Designing a minibinder against a PRC-barrel domain-containing protein

A lone tyrosine is the only aromatic residue in the site considered here, on a PRC-barrel domain-containing protein. It borders a patch of aliphatic side chains, and nearby a strand offers its backbone for pairing.

The target sequence is: MDERPQEITSLVGREVYTKNGVFVGEVEDLKLNLDVRSVTGLAVGSLNTELFEHEARQGQGVVVPYRWVRAVGDVILVADVVERVRDPDDEEEIVA

The starting minibinder, 92 residues long, is: GPVYLFVRDKDGKAILLPDDPDAEMEVLSIEPRVDDDGDPYELTTVRIVADGKTYIVLLHIYHDPDDPNKIKVAIFLVDANGNAVPFLFEIN

Predicted starting complex, target first:
């Protein structure tokens, strides 16, 4: 597989963890910006209820900004700040 | 402003969904193709009109030979010169 964006939907279905090893959820969708031709976010569902209790109970996902992704491999690693996010109401960084 | 597109892999099929509810989207063609490595894929060409702008998006859809319900999709935007340009990961 080419590591470049040619297969960007290969990210769908991968589990997401913080760099501390804390499970976040599973990638369900990708958010693209058509004007700059970039992946700007990951829509993450199947959320860890200890991190996102409200969203998990509602069956919702969150959008993790791509700038917080630290590594893409068999799993996706994101910045530890995700562990400390209170569900921001329509905030740019995490959007349910 | 910026135009965003969600790319869902629902049930192993890519489904494009513009973030703008007023966006127009039309599938222009679906064609079988073979890549440079000899692997077959489906080329889907989609036109999206949003925010007064027109975009041509190309999907290269591969079915996983070990799991027919799983697909891999490469996504390209056609630029002003007609070249297919892949999406990049956003750099922070």
């Amino acid at each position: 597989m080419d590591e470049r964006p040619q297969e960007i939907t290969s990210l769908v279905g991968r589990e997401v963890y913080t760099k501390n090893g804390v499970f976040v959820g599973e990638v369900e969708d990708l958010k693209l910006n058509l004007d700059v031709r970039s992946v700007t976010g990951l829509a993450v569902g199947s959320l860890n209820t200890e991190l996102f209790e409200h969203e998990a109970r509602q069956g919702q996902g969150v959008v993790v900004p791509y700038r917080w992704v630290r590594a893409v491999g068999d799993v996706i690693l994101v910045a530890d700040v995700v562990e400390r996010v209170r569900d921001p109401d329509d905030e740019e960084e995490i959007v349910a | 402003g910026p135009v965003y597109l969600f790319v869902r892999d629902k049930d192993g099929k890519a489904i494009l969904l513009p973030d703008d509810p007023d966006a127009e989207m039309e599938v222009l063609s679906i064609e079988p193709r073979v890549d440079d490595d000899g692997d077959p894929y489906e080329l889907t060409t989609v036109r999206i009109v949003a925010d007064g702008k027109t975009y041509i998006v190309l999907l290269h859809i591969y079915h996983d030979p070990d799991d027919p319900n799983k697909i891999k999709v490469a996504i390209f935007l056609v630029d002003a010169n007609g070249n297919a340009v892949p999406f990049l990961f956003e750099i922070n």

Every structure and outcome below is a computer prediction, with nothing measured at the bench.

At the start, the binder's first strand pairs with target Leu30, Leu32 and Leu34. Its sixth strand lies against target Ile8 and Thr9, and its C-terminal loop runs past target Arg37 and Val39 to that tyrosine, Tyr66. Each step makes its edits on the running best binder.

Step 1. Problem: What follows from F6N and D9V in the first strand, with P86D in the terminal loop? Solution: Predicted affinity is higher, and this becomes the running best. Binder Asn6 only grazes target Lys31, where phenylalanine rested, but binder Asp19 gains a salt bridge to that lysine. The new Val9 meets target Thr9, and the Asp86 backbone hydrogen-bonds to target Arg37. The credit cannot be divided among the edits.

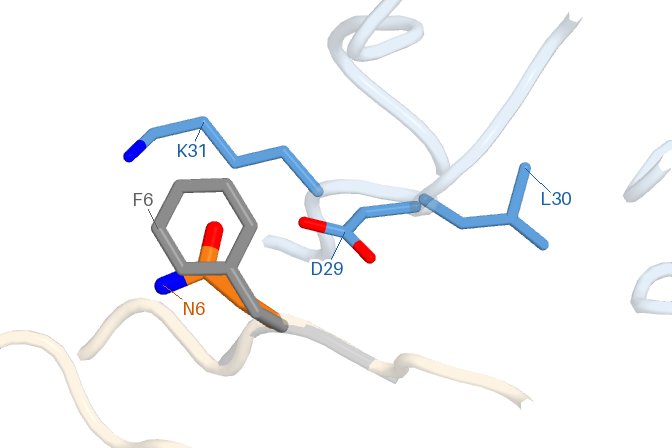
F6N beside target Asp29, Leu30 and Lys31, with the old side chain gray, the new one orange and target residues blue. Here and below, any dashes link polar atoms that lie close in one sampled model; the text goes by what most predictions agree on, which may be fewer bonds.

Step 2. Problem: How do K53R in the fifth strand and I75T and L77I in the sixth fare? Solution: They are computed to be unfavorable. Binder Arg53 keeps the salt bridge to target Asp35, and Ile77 keeps leucine's partners. The smaller, polar Thr75 loses target Ile8, while binder Val73 loses contacts with target Thr9. Thinner hydrophobic cover is a plausible cause.

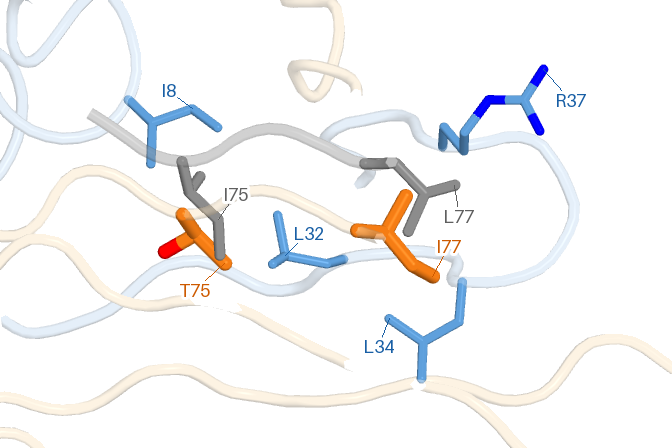
L77I and I75T with target Ile8, Leu32, Leu34 and Arg37.

Step 3. Problem: What of two phenylalanines, R8F in the first strand and L88F in the terminal loop? Solution: The pair is predicted to weaken binding. Binder Phe88 preserves the backbone hydrogen bonds to target Arg37 and Val39. Binder Phe8 still touches target Asp29 but cannot pair with its charge, so the missing salt bridge is the likelier cost.

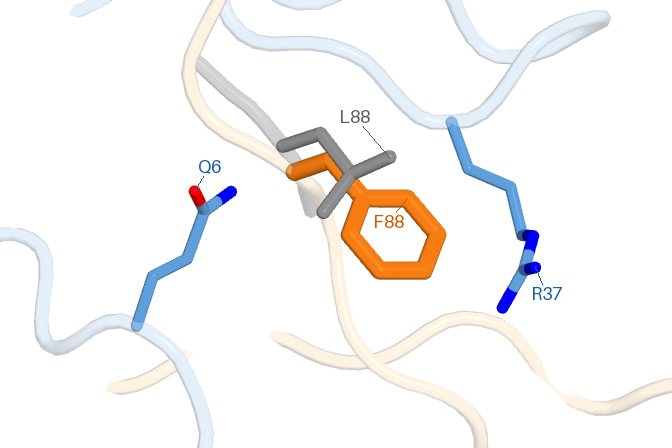
L88F near target Gln6 and Arg37.

Step 4. Problem: Suppose the terminal loop takes on charges, through L88R and F89E? Solution: Predicted affinity is about the same, and the edits are not kept. Binder Arg88 retains the backbone bonds, while Glu89 gives up target Ile8, Leu11 and Val39 and holds only Tyr66. A new salt bridge from binder Lys72 to target Glu7 may offset that loss.

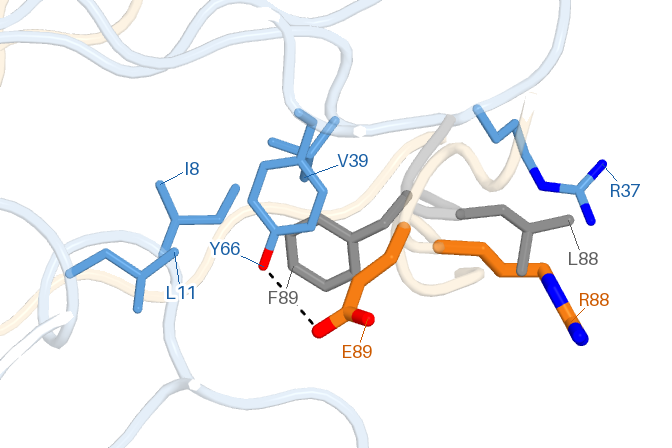
F89E and L88R among target Ile8, Leu11, Arg37, Val39 and Tyr66.

Step 5. Problem: What happens with V85R in the seventh strand and D86P just after it? Solution: The combination is computed to be favorable and is carried forward. Both positions keep their contacts with target Arg37, and binder Phe89 additionally reaches target Gln6. Proline may steady the loop by restricting its backbone, but the contacts explain little, and neither edit is tested alone.

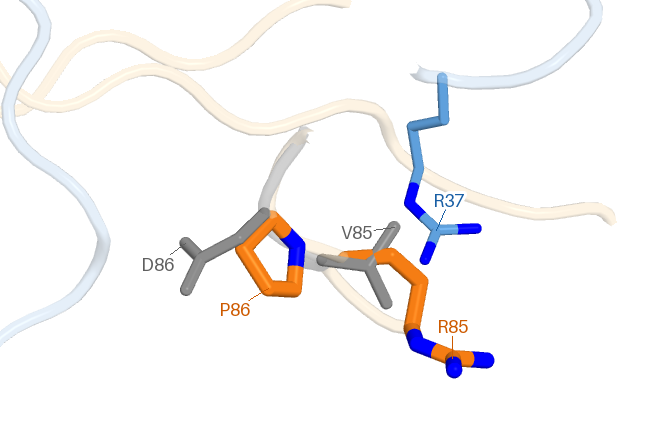
D86P and V85R beside target Arg37.

Step 6. Problem: Where do G1Y at the N-terminus, V73I in the sixth strand and P86D in the terminal loop lead? Solution: Predicted affinity is far lower. Binder Ile73 still touches target Thr9 but loses valine's backbone hydrogen bonds to target Ile8 and Thr9. Binder Tyr1 hardly engages, and Asp86 keeps the bond to target Arg37 while adding contact with target Pro5. The disturbed sixth strand is a reasonable suspect, though removing proline may contribute.

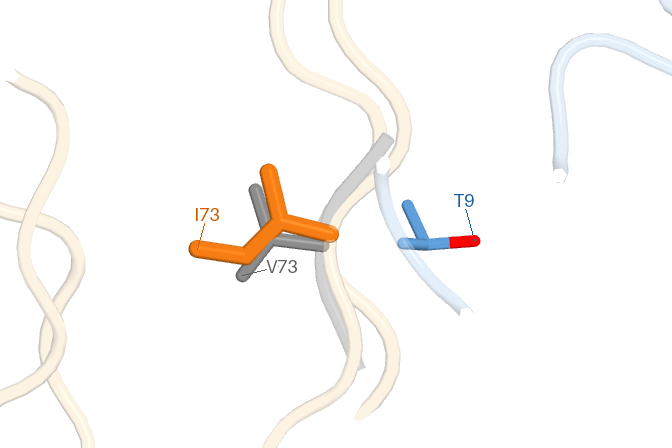
V73I at target Thr9, with the old binder laid onto the new pose.

Step 7. Problem: What is the effect of N6F in the first strand and I91P in the terminal loop? Solution: They are predicted to strengthen binding and join the running best. Binder Phe6 trades a hydrogen bond to target Lys31 for broad contact with target Asp29, Lys31, Ala43 and Val63. Binder Pro91 leaves target Val69, Arg70 and Val72, yet its neighbour Glu90 gains a backbone bond to target Val39, and binder Tyr4 reaches target Thr40. The ring, the resettled loop or both could be responsible.

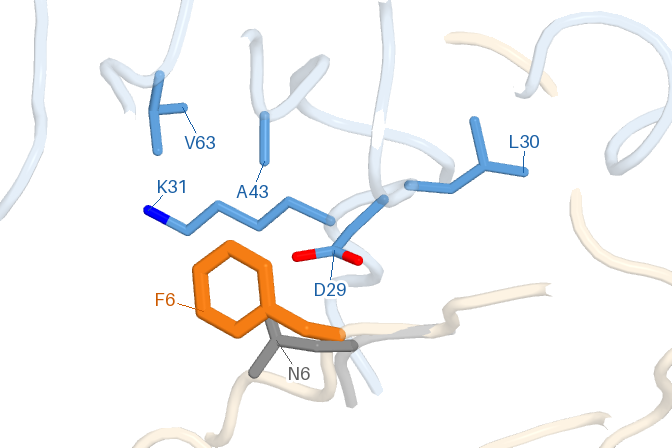
N6F with target Asp29, Leu30, Lys31, Ala43 and Val63.

Step 8. Problem: How does the terminal loop respond to F89I and N92D? Solution: The result is computed to be strongly unfavorable. Binder Ile89 keeps phenylalanine's partners. Binder Asn92, however, lay against target Tyr66 and Arg67 and hydrogen-bonded to the backbone of target Val69, whereas Asp92 finds no lasting contact, perhaps because a carboxylate lacks the amide's donor. Binder Glu90 also loses its bonds to target Val39 and Thr40, and either edit could be behind that.

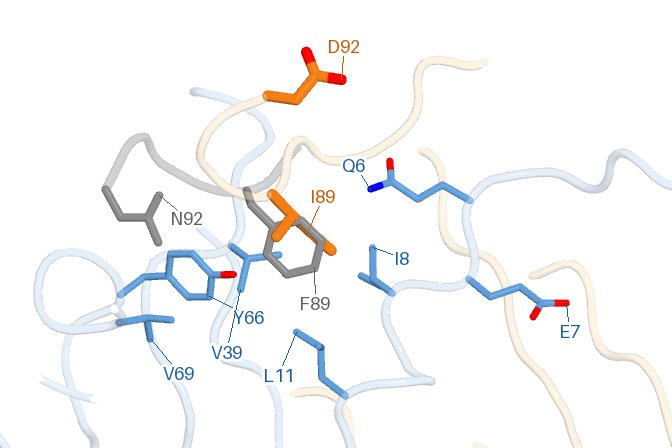
F89I and N92D with target Ile8, Leu11, Val39, Tyr66 and Val69.

Step 9. Problem: What comes of K53E and A74L in the fifth and sixth strands, plus E90Y in the terminal loop? Solution: Predicted affinity is lower. Binder Glu53 forfeits the salt bridge to target Asp35, whose charge it now shares, and Tyr90 loses glutamate's hydrogen bonds to target Val39 and Thr40. Binder Leu74 extends from target Pro5 to Gln6 and Glu7, apparently too little to compensate.

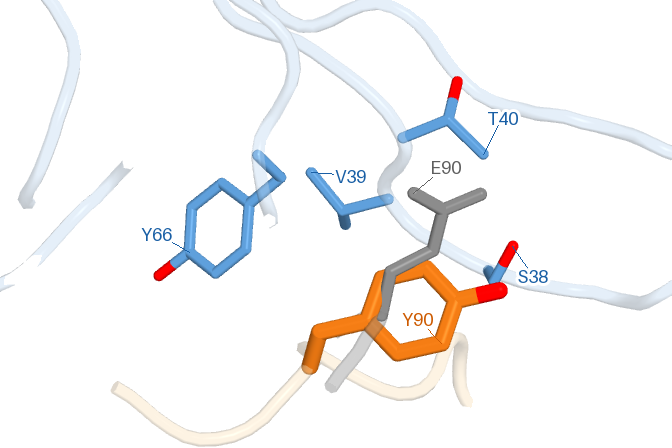
E90Y near target Ser38, Val39, Thr40 and Tyr66.

Step 10. Problem: Which way do F76D in the sixth strand and E90H in the terminal loop move things? Solution: They are predicted to weaken binding. Binder His90 rests on target Ser38 without glutamate's hydrogen bonds, and binder Asn92 releases target Tyr66 and Val69. Position 76 makes no lasting target contact either way, which points to the loop, although an effect on the binder's fold is possible.

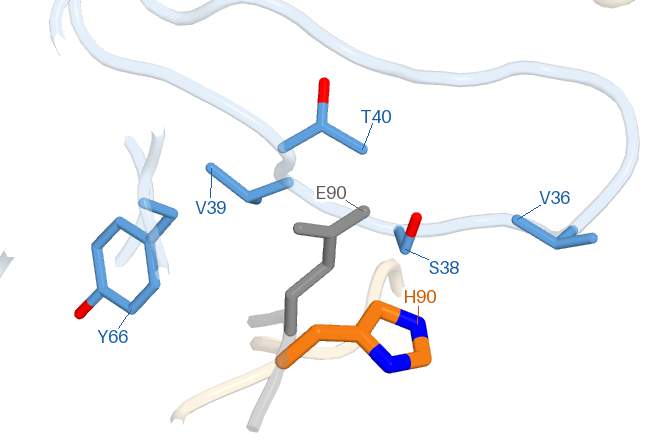
E90H beside target Ser38, Val39, Thr40 and Tyr66.

Step 11. Problem: What about D19K in a loop and A84S in the seventh strand? Solution: They are computed to be neutral, so the running best stands. Neither old residue has a persistent target partner at this stage. Binder Lys19 approaches the like charge of target Lys31 at no evident cost, perhaps because both side chains are flexible.

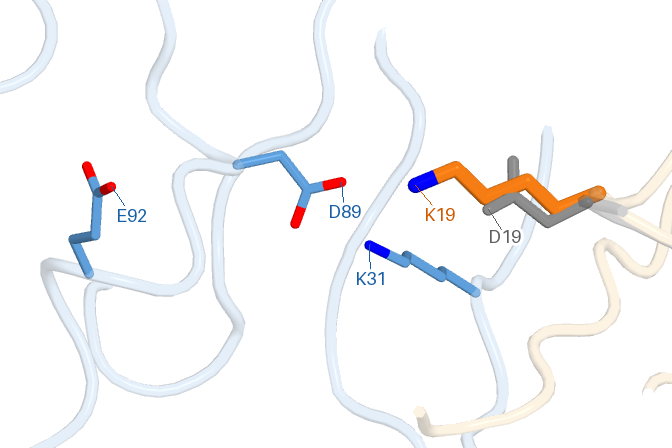
D19K with target Lys31, Asp89 and Glu92.

Step 12. Problem: How does A74L behave when paired with R85K in the seventh strand? Solution: Predicted affinity hardly moves, and neither edit is retained. Binder position 74 exchanges target Pro5 for Glu7, and Lys85 lies against target Arg37 as arginine did. This suggests that the loss in step 9 came from K53E, E90Y or both.

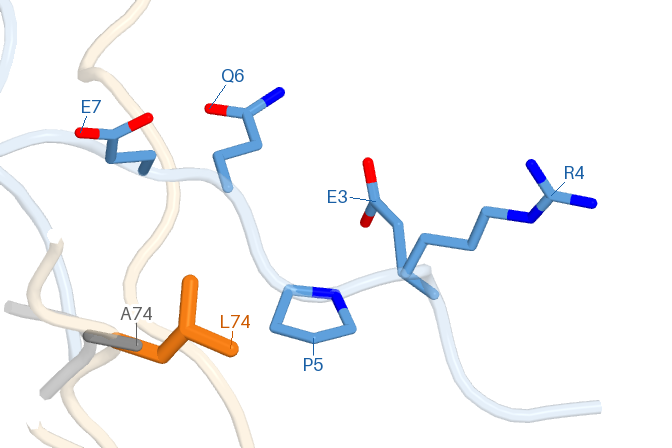
A74L alongside target Glu3, Arg4, Pro5, Gln6 and Glu7.

Step 13. Problem: What do the neighbouring loop edits F89L and E90Q bring? Solution: Together they are computed to be unfavorable. Binder Leu89 no longer reaches target Leu11, Gln90 loses the bonds to target Val39 and Thr40, and binder Asn92 slips off target Tyr66 and Arg67. Even glutamate's amide counterpart may be a poor substitute, though the smaller side chain at 89 could share the blame.

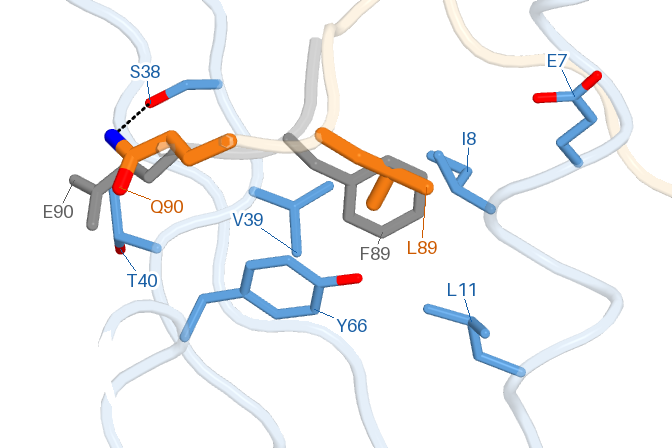
F89L and E90Q among target Ile8, Leu11, Val39, Thr40 and Tyr66.

Step 14. Problem: What if the sixth strand receives V73N and the seventh R85D? Solution: Predicted binding is essentially unchanged, and the running best stays. Binder Asn73 keeps its hold on target Thr9 and adds a backbone hydrogen bond to target Glu7. Binder Asp85 still lies against target Arg37, so charge at this position seems to matter little.

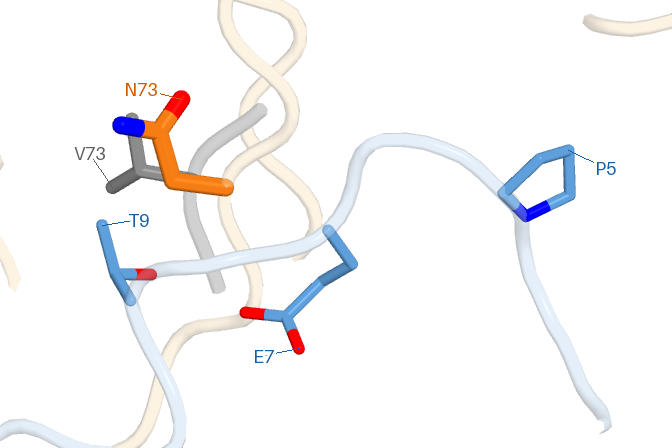
V73N with target Pro5, Glu7 and Thr9.

Step 15. Problem: How do R8N in the first strand and F89I in the terminal loop compare with the running best? Solution: Their predicted affinity is lower. Binder Asn8 replaces the salt bridge to target Asp29 with a hydrogen bond. Binder Ile89 keeps its hydrophobic partners, but Glu90 loses its bonds to target Val39 and Thr40, as in step 8. The repetition hints that a beta-branched residue at 89 unsettles its neighbour.

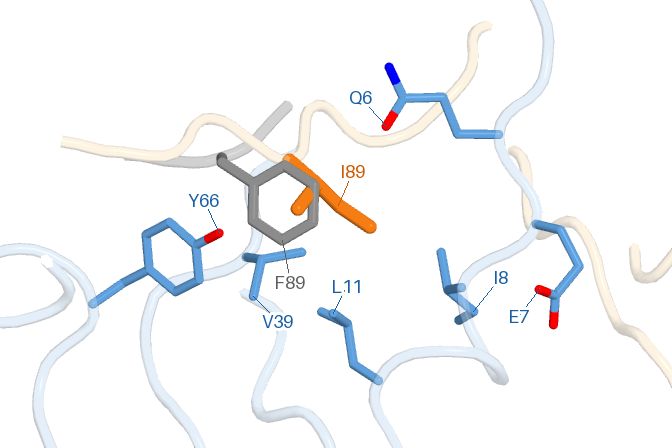
F89I amid target Ile8, Leu11, Val39 and Tyr66.

Step 16. Problem: What results from R85K combined with the loop edits L88Q and F89Y? Solution: The set is computed to be neutral and is not adopted. Binder Lys85 stays on target Arg37. Binder Tyr89 keeps the ring's contacts and adds target Gln6 and Val72, while Gln88 meets target Gln6 but loses the backbone bonds to target Arg37 and Val39. Gains and losses may cancel.

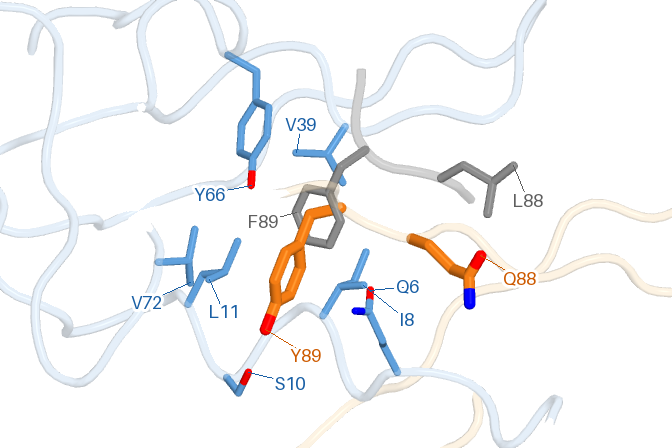
F89Y and L88Q with target Gln6, Ile8, Leu11, Val39, Tyr66 and Val72.

Step 17. Problem: What should we expect of V3L and V9A in the first strand, with E90I in the terminal loop? Solution: They are predicted to weaken binding greatly. Binder Leu3 adds side-chain contact with target Leu34, and Ala9 swaps target Thr9 for a backbone bond to target Glu28. Binder Ile90 abandons target Val39 and Thr40 for Pro5. The whole binder shifts, and its Phe6 loses target Asp29, Ala43 and Val63. Removing Glu90 probably contributes, but its share is not isolated.

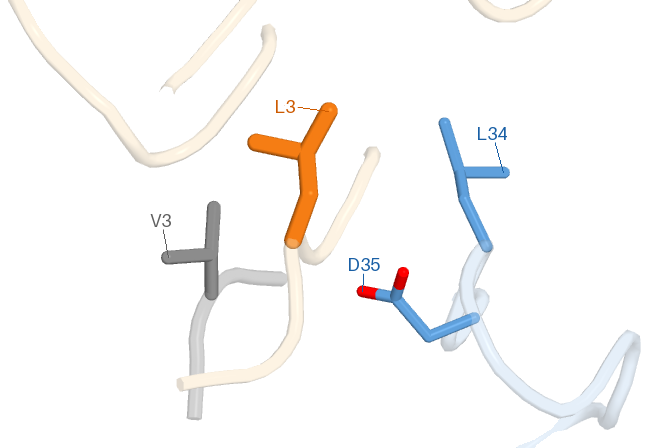
V3L beside target Leu34 and Asp35.

Step 18. Problem: How do L88Q and F89Y fare with binder Arg85 left in place? Solution: Predicted affinity is level with the running best, which is kept. Binder Tyr89 again broadens its contacts, while Gln88 trades the bonds to target Arg37 and Val39 for one to the backbone of target Arg4. Comparison with step 16 indicates that R85K makes little difference.

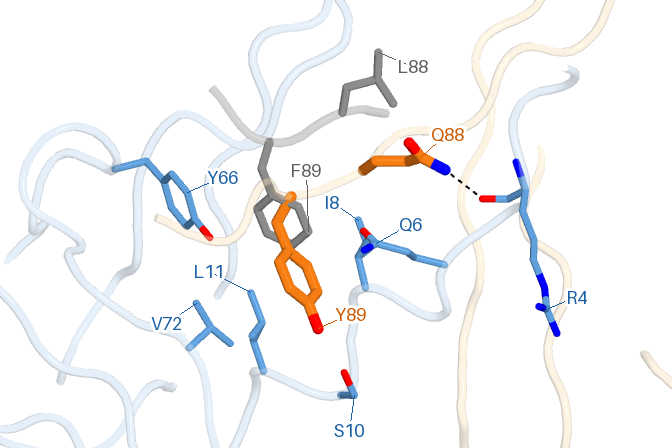
F89Y and L88Q near target Arg4, Gln6, Ile8, Leu11, Tyr66 and Val72.

The overall best design is the one from step 7: GPVYLFVRVKDGKAILLPDDPDAEMEVLSIEPRVDDDGDPYELTTVRIVADGKTYIVLLHIYHDPDDPNKIKVAIFLVDANGNARPFLFEPN

It differs from the start by D9V, V85R and I91P, since positions 6 and 86 return to their starting residues. Its predicted affinity is far higher than the start's, and its interface is modelled with confidence.

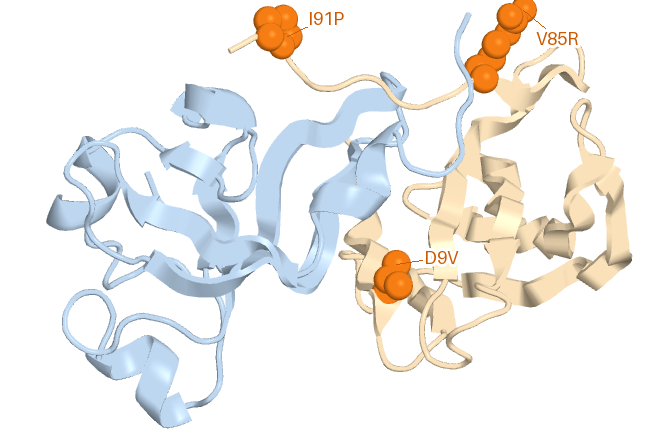
The final complex, with the target pale blue, the binder pale orange and side chains that differ from the start as orange spheres.

What, then, does this target want? The predictions favor a binder strand paired with target Leu30 to Leu34, carrying a phenylalanine at 6 that spreads over target Lys31, Ala43 and Val63. They favor positive charges at either end of that pairing, binder Arg8 for target Asp29 and binder Lys53 for target Asp35. On the sixth strand, they favor a hydrophobic residue at 75 spanning target Ile8 and Leu32, and a residue at 73, valine or asparagine here, that preserves the backbone bond to target Thr9.

In the terminal loop, the most consistent preference is for binder Glu90, bonded to target Val39 and Thr40. Binder Asn92 beside target Tyr66 and Val69 also appears to matter. An aromatic ring at 89 suits the patch around target Ile8, Leu11 and Tyr66, although glutamate is tolerated in an earlier design, and positions 85 and 88 accept varied side chains. Because every step combines edits, these remain inferences. On that footing, the predictions argue against replacing Glu90 or Asn92, removing the charge at 8, reversing it at 53, making 75 small and polar, or placing isoleucine at 73 or 89.